# Side-chain replacements in a minibinder against a Lactococcus MobA/MobL protein

The target was a MobA/MobL domain-containing protein from Lactococcus, possibly just one domain of it. Its site consisted of helical surfaces and a short loop, with a mixture of hydrophobic, polar and charged side chains.

Target sequence: MEANEEWAKTLAIWAGLDPKEHLKIWRENQLKENQKRAERQKNSNQEKQPNVSTFRKKQTVQFEALDFGTRKISKDKNELERLAYNQKIMAKENQTDDVMQLKNRTVERNHRLEQERYHQLSQNEELLYQISKFNPSQAERENDELQDVFSQIKNISFRQEEAQEQFTQKMRQTLQDDIDRLGAERNKLAWD

The starting binder had 63 residues, forming a short N-terminal loop and two helices.

Starting sequence: MPKPTTPEAAELHRRMMDLEEEAIEILRRLGDGGLSLGDRRALFDRLAEVAAAFSRAREAFNA

Modelled complex:
């Protein structure tokens, strides 16, 4: 199992999602993003500079064929190192997208639960008013219990939402710091 | 790479979310009407148990 998949499962567990279902969605999104990147690269070569692209393709192929033997030790190593950094940066950017998608889903779920709590409170208060007309002791007891439980749930839910937001902010900042560090390291490599 | 919480903390987080959803479902049952007094008592007792479990899970999560 790759480190990226382990990260996706761990993130799902933190958010209270089914890890298997989240991993399936995550894999599908990764495939779609890879396809989008391949299509953008293909379209960019065909659209932007047809004459220059044709010249550069021929020059690049000849350059690589001629230089493969001579640059194999030094230049291929530096090009492989740049590729490795760029792949790590892209992985971190994908992880940042995962965090943002999770944040959006979590915010929407929390909003929906809050709306449902207040809706159910209102429905219960209406029913308890009708009950009070023929069994006021029952209605008084149940209203006290209802308000006590609702207050407990509301307070705990609010604090958990704060914890979720803090986790999301910390993960985004850590990922951005990693991207900045990897970019700085990549930029120190010789270009030749 | 940032590390998420421990597996124990992640389980508590998931449990808290499940408990909140259960409490809302109990409230829905209570608000629909048509329940006997005994059935309403049982649901209020269960709701109190869920709220207590929610509070315990939050305390454990902060520990």
């Amino acid at each position: 199992m790759e480190a990226n998949e382990e990260w996706a499962k761990t993130l799902a567990i933190w958010a209270g999602l089914d890890p298997k279902e989240h991993l399936k969605i995550w894999r599908e999104n990764q495939l779609k993003e890879n396809q989008k990147r391949a299509e953008r690269q293909k379209n960019s070569n065909q659209e932007k500079q047809p004459n220059v692209s044709t010249f550069r393709k021929k020059q690049t192929v000849q350059f690589e064929a001629l230089d493969f033997g001579t640059r194999k030790i030094s230049k291929d190593k530096n090009e492989l190192e740049r590729l490795a950094y760029n792949q790590k940066i892209m992985a971190k950017e994908n992880q940042t997208d995962d965090v943002m998608q999770l944040k959006n889903r979590t915010v929407e779920r929390n909003h929906r639960l809050e709306q449902e709590r207040y809706h159910q409170l209102s429905q219960n208060e209406e029913l308890l008013y009708q009950i009070s007309k023929f069994n006021p002791s029952q209605a008084e007891r149940e209203n006290d219990e209802l308000q006590d439980v609702f207050s407990q749930i509301k307070n705990i839910s609010f604090r958990q939402e704060e914890a979720q937001e803090q986790f999301t902010q910390k993960m985004r900042q850590t990922l951005q710091d990693d991207i900045d560090r990897l970019g700085a390291e990549r930029n120190k490599l010789a270009w030749d | 790479m940032p590390k998420p919480t421990t597996p124990e903390a992640a389980e508590l987080h998931r449990r808290m979310m499940d408990l909140e959803e259960e409490a809302i479902e109990i409230l829905r049952r209570l608000g629909d009407g048509g329940l006997s007094l005994g059935d309403r008592r049982a649901l209020f007792d269960r709701l109190a148990e869920v709220a207590a479990a929610f509070s315990r899970a939050r305390e454990a999560f902060n520990a």

Every structure and every effect on binding described here was predicted by a model, and none was measured. Each candidate carried one replacement and was compared with its parent, the best design up to that point.

## His13→Asn

His13→Asn, in the binder's first helix, ranked lower than the parent. Histidine had rested against target Trp14 and Gln160, hydrogen-bonding to the Trp14 backbone and to Gln160. Asparagine bonded only to the backbone of target Ile13 and Trp14, and the binder shifted. The smaller amide probably could not bridge the two target segments as the ring had.

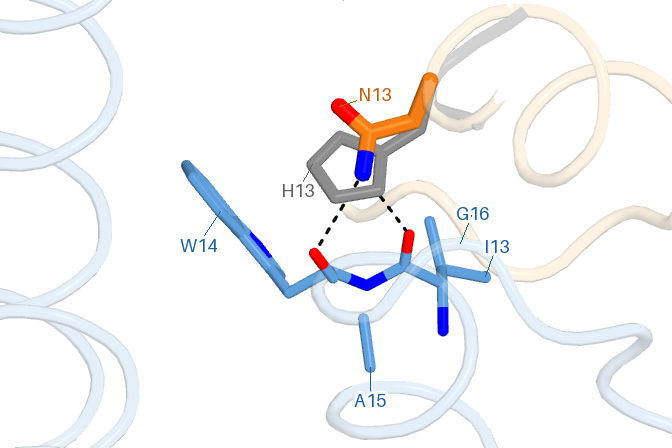
His13→Asn, with the old binder overlaid on the new pose, shows the old side chain in gray, the new in orange, and target Ile13, Trp14, Ala15 and Gly16 in blue. Here and below, any dashes link polar atoms that lie close in one sampled model; the text follows the consensus of the predictions, so the two can differ.

## Leu37→Asp

In the second helix, Leu37→Asp gave a large predicted loss. Leucine had touched target Gln138, whereas aspartate found no stable partner. The binder moved, and its Glu20 lost a salt bridge to target Arg117. A short, charged side chain seemed a poor substitute for nonpolar packing here.

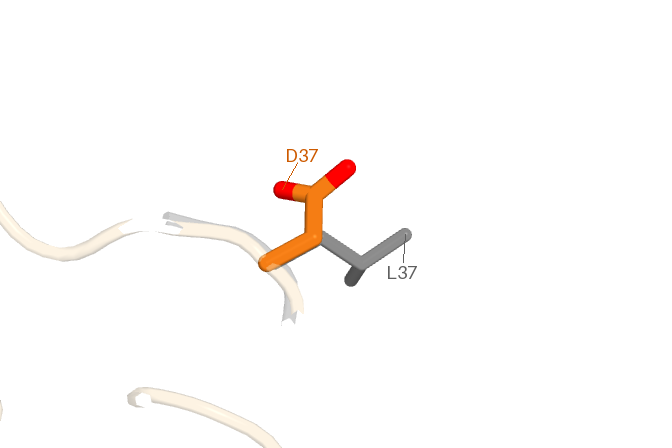
Leu37→Asp, with the old binder overlaid on the new pose and no target residue near enough to draw.

## Arg41→Trp

The second-helix candidate Arg41→Trp was far inferior by the score. Arginine had formed a salt bridge with target Glu145 while lying against the like-charged target Arg141. With tryptophan, the binder could not be placed reliably, so there were no new contacts to interpret.

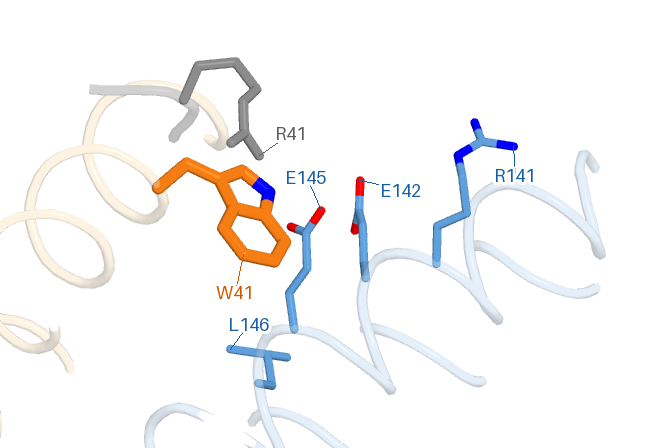
Arg41→Trp beside target Arg141, Glu142, Glu145 and Leu146.

## Glu20→Ala

Glu20→Ala, in the first helix, ranked far lower. The carboxylate had paired with target Arg117 and hydrogen-bonded to target Ser157, while alanine merely grazed target Leu113 and Ile156. Losing those polar interactions was the likely cost.

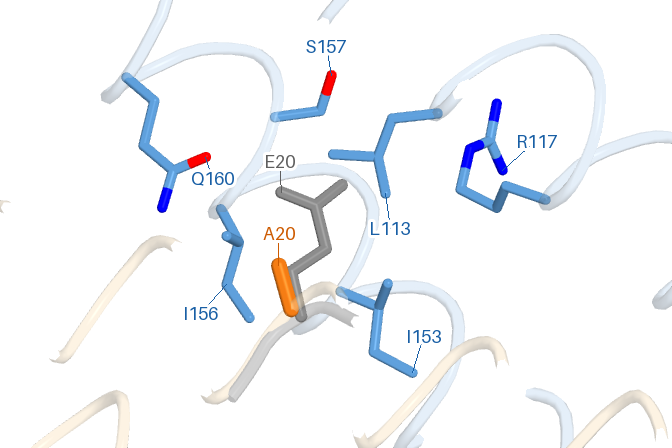
Glu20→Ala among target Leu113, Arg117, Ile156 and Ser157.

## Pro4→Ile

A predicted loss followed Pro4→Ile in the N-terminal loop. Proline had sat against target Thr10, and isoleucine instead reached target Trp14 and Phe167. The accompanying shift separated binder Glu20 from target Arg117 and Ser157, which may have outweighed the new hydrophobic packing.

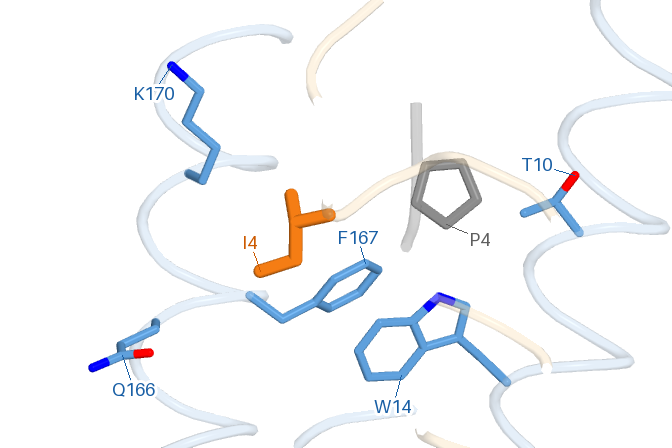
Pro4→Ile near target Thr10, Trp14 and Phe167.

## Arg41→Leu

Arg41→Leu ranked far below the parent. As with tryptophan, no trustworthy binding arrangement emerged. Both replacements removed the positive charge near target Arg141 but also gave up the salt bridge to target Glu145, suggesting that the attraction mattered more than the repulsion.

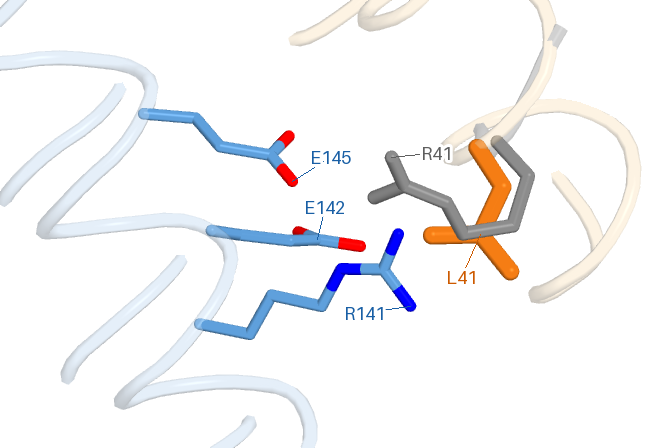
Arg41→Leu, overlaid on the parent's pose, with target Arg141, Glu142 and Glu145.

## Glu20→Asp

Glu20→Asp ranked about level with the parent and was not kept. Although shorter by a methylene, aspartate preserved the salt bridge to target Arg117 and the hydrogen bond to target Ser157. Set beside the alanine result, this implied that the carboxylate counted for more than its exact reach.

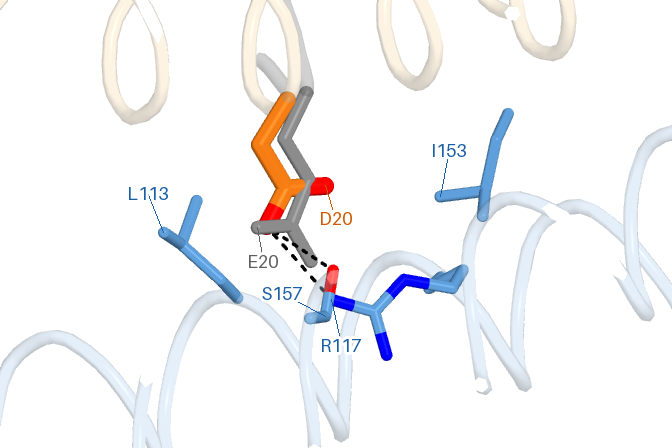
Glu20→Asp with target Leu113, Arg117, Ile153 and Ser157.

## Phe61→Leu

Near the end of the second helix, Phe61→Leu produced a large predicted loss. Phenylalanine had leaned on target Trp14, but leucine held no consistent contact. The binder shifted, and its Glu20 traded target Arg117 and Ser157 for a salt bridge with target Arg109. The larger aromatic ring may have helped seat this end of the binder.

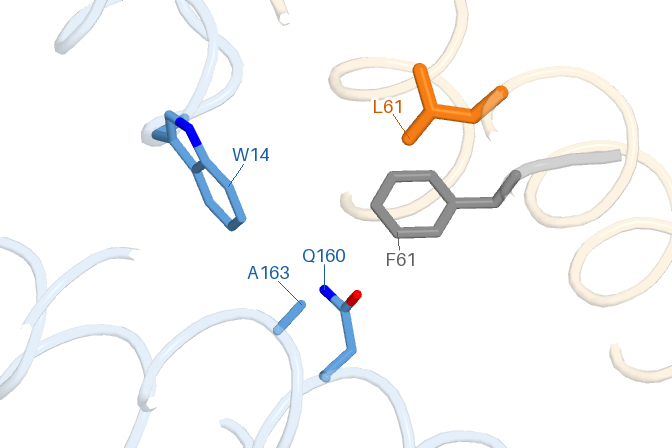
Phe61→Leu near target Trp14, Gln160 and Ala163.

## Phe44→Tyr

Phe44→Tyr, in the second helix, ranked higher and became the new parent. Phenylalanine had lain against target Glu142, Glu145 and Leu146. Tyrosine packed against target Glu145 and Val149 and hydrogen-bonded to Glu142. Its hydroxyl plausibly suited this acidic patch by adding a donor while preserving the ring.

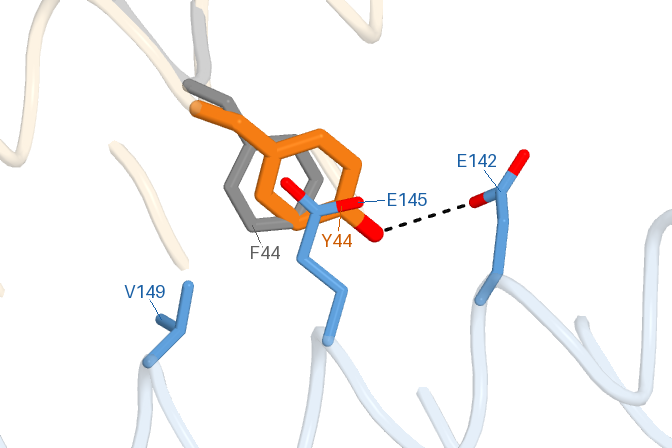
Phe44→Tyr, with the old binder overlaid on the new pose, beside target Glu142, Glu145 and Val149.

## Ala23→Arg

By the score, Ala23→Arg in the first helix was far inferior to the Tyr44 parent. Alanine had fitted against target Ile153. The binder now adopted a different pose, with arginine touching target Leu113 and approaching the like-charged target Arg109. Both bulk and charge may have contributed.

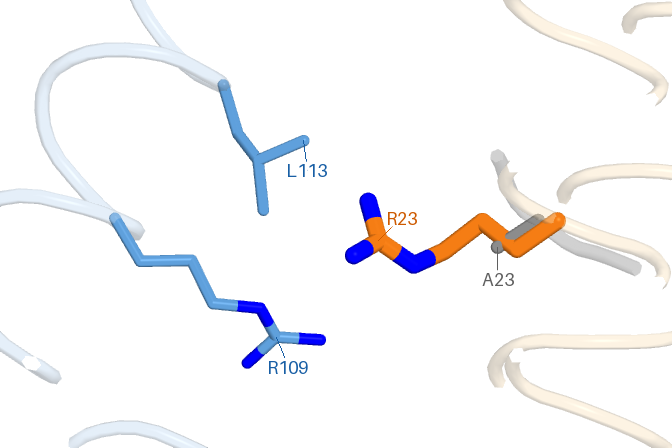
Ala23→Arg, with the old binder overlaid on the new pose, beside target Arg109 and Leu113.

## Tyr44→Trp

Tyr44→Trp brought a large predicted loss. The indole contacted target Asn124, Leu146, Val149 and Phe150, but tyrosine's hydrogen bond to target Glu142 disappeared. The binder also moved, breaking the bond between its Glu20 and target Ser157. The bigger ring apparently found room at the expense of the wider fit.

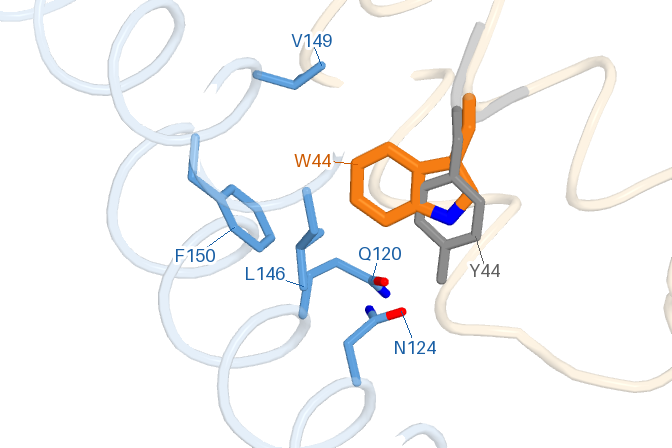
Tyr44→Trp, with the old binder overlaid on the new pose, among target Asn124, Leu146, Val149 and Phe150.

## Met17→Arg

The first-helix replacement Met17→Arg ranked far lower. Methionine had nestled against target Ala15 and Arg109, with its backbone hydrogen-bonded to the latter. Arginine retained only the Arg109 packing, and in the shifted pose binder His13 lost its hydrogen bonds to target Trp14 and Gln160. A positive charge was probably unwelcome beside the target's arginine.

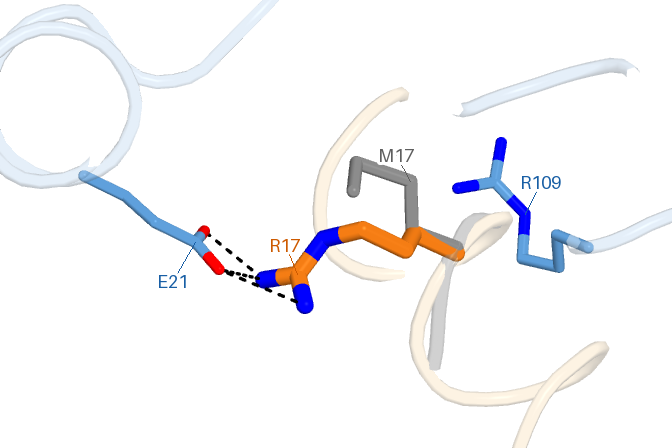
Met17→Arg, with the old binder overlaid on the new pose, near target Glu21 and Arg109.

## Met17→Gln

Met17→Gln was also far inferior by the score. Glutamine only brushed target Gly16, Arg109 and Gln160, and the displaced binder lost hydrogen bonds to target Gln160 and Ser157. Because glutamine is neutral, charge alone could not explain both results at this position. Methionine's flexible, nonpolar packing seemed the likelier requirement.

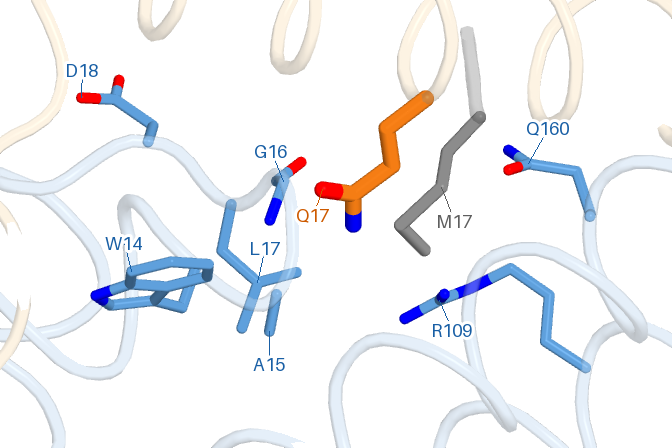
Met17→Gln among target Ala15, Gly16, Arg109 and Gln160.

## Thr6→Ile

At the start of the first helix, Thr6→Ile gave a predicted gain and was carried forward alongside Tyr44. Threonine had scarcely reached target Thr10, whereas isoleucine settled against target Phe167 and Met171. Binder Ala9 and Ala10 also met Phe167, and binder His13 reached target Ala163. The nonpolar side chain appeared to draw this end of the helix onto a hydrophobic patch.

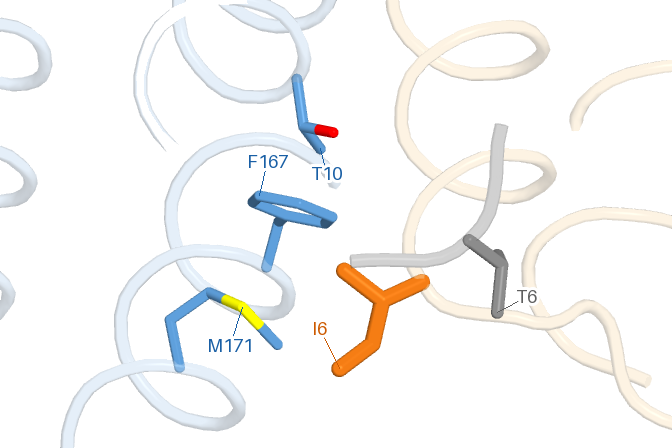
Thr6→Ile with target Thr10, Phe167 and Met171.

## Leu27→Ser

Leu27→Ser, in the first helix, left the ranking essentially unchanged, so the parent stayed. Leucine had contacted target Gln120, Phe150 and Ile153. Serine kept the Phe150 contact and the hydrogen bond from its own backbone to target Asn124, while binder Leu30 picked up target Leu146. These may have cushioned the loss of side-chain bulk.

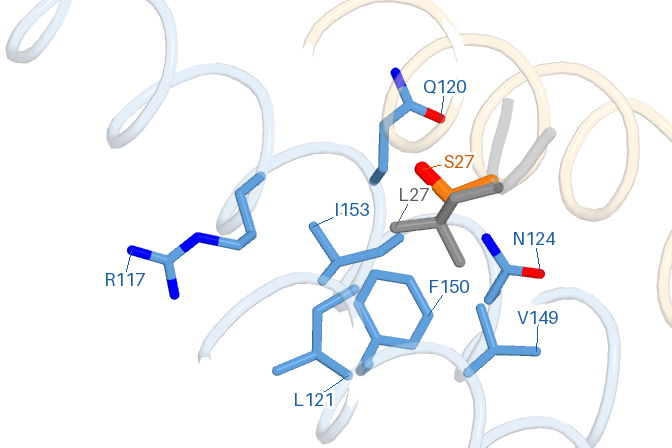
Leu27→Ser among target Gln120, Asn124, Phe150 and Ile153.

## Leu47→Met

Neither a clear predicted gain nor a loss came from Leu47→Met in the second helix, and it was not retained. Methionine kept leucine's contacts with target Val149 and Gln152 and added Ile153, while binder Met16 parted from target Gln160. The two nonpolar side chains seemed roughly interchangeable.

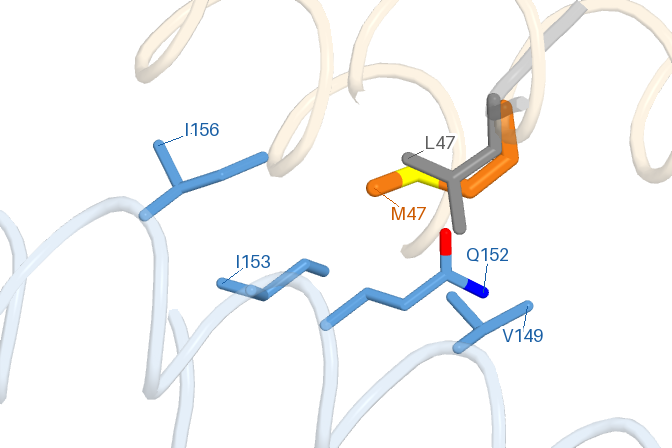
Leu47→Met beside target Val149, Gln152, Ile153 and Ile156.

## Leu47→Tyr

Leu47→Tyr ranked on a par with the parent, which remained in place. Tyrosine maintained the packing on target Val149 and Gln152, reached Ile153 and hydrogen-bonded to Gln152. Binder Leu27 lost touch with target Phe150, but the contacts did not clearly explain why the additions brought no benefit.

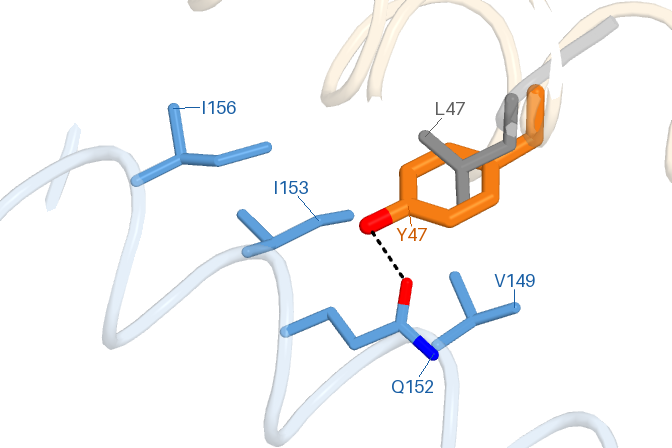
Leu47→Tyr beside target Val149, Gln152, Ile153 and Ile156.

## The design with Thr6→Ile and Phe44→Tyr

The best design combined Phe44→Tyr and Thr6→Ile. It ranked higher than the start, and its interface was predicted with confidence.

Final sequence: MPKPTIPEAAELHRRMMDLEEEAIEILRRLGDGGLSLGDRRALYDRLAEVAAAFSRAREAFNA

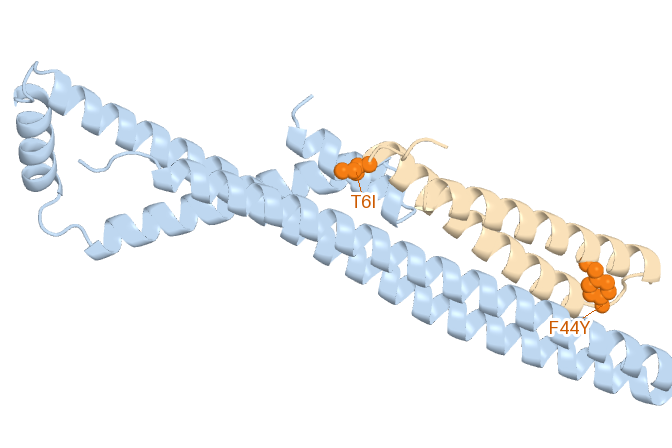
The whole final complex, with the target in pale blue, the binder in pale orange, and the Thr6→Ile and Phe44→Tyr side chains as orange spheres.

## What the predictions favored

Along the binder's first helix, the predictions favored hydrophobic Ile6 against target Phe167 and Met171, a His13 ring spanning target Trp14 and Gln160, and nonpolar Met17 beside target Ala15 and Arg109. Position 20 called for a carboxylate, from either glutamate or aspartate. Glu20 bonded to target Ser157 in both the starting and final models, although its salt-bridge partner changed from target Arg117 to Arg109.

On the second helix, they favored Tyr44, an aromatic ring able to donate a hydrogen bond to target Glu142, and Phe61, which ended up against target Ala163 and Phe167. Binder Leu37 and Arg41 were worth keeping on the evidence of their early replacements, though neither was among the final contacts. Binder positions 27 and 47 were more tolerant, with the former accepting serine and the latter methionine or tyrosine.

The binder changes to avoid, by these predictions, were isoleucine at 4, asparagine at 13, polar or charged residues at 17, removal of the acid at 20, arginine at 23, aspartate at 37, hydrophobic residues at 41, tryptophan at 44 and leucine at 61. Extra local packing was not favored when it displaced the binder and broke polar contacts elsewhere.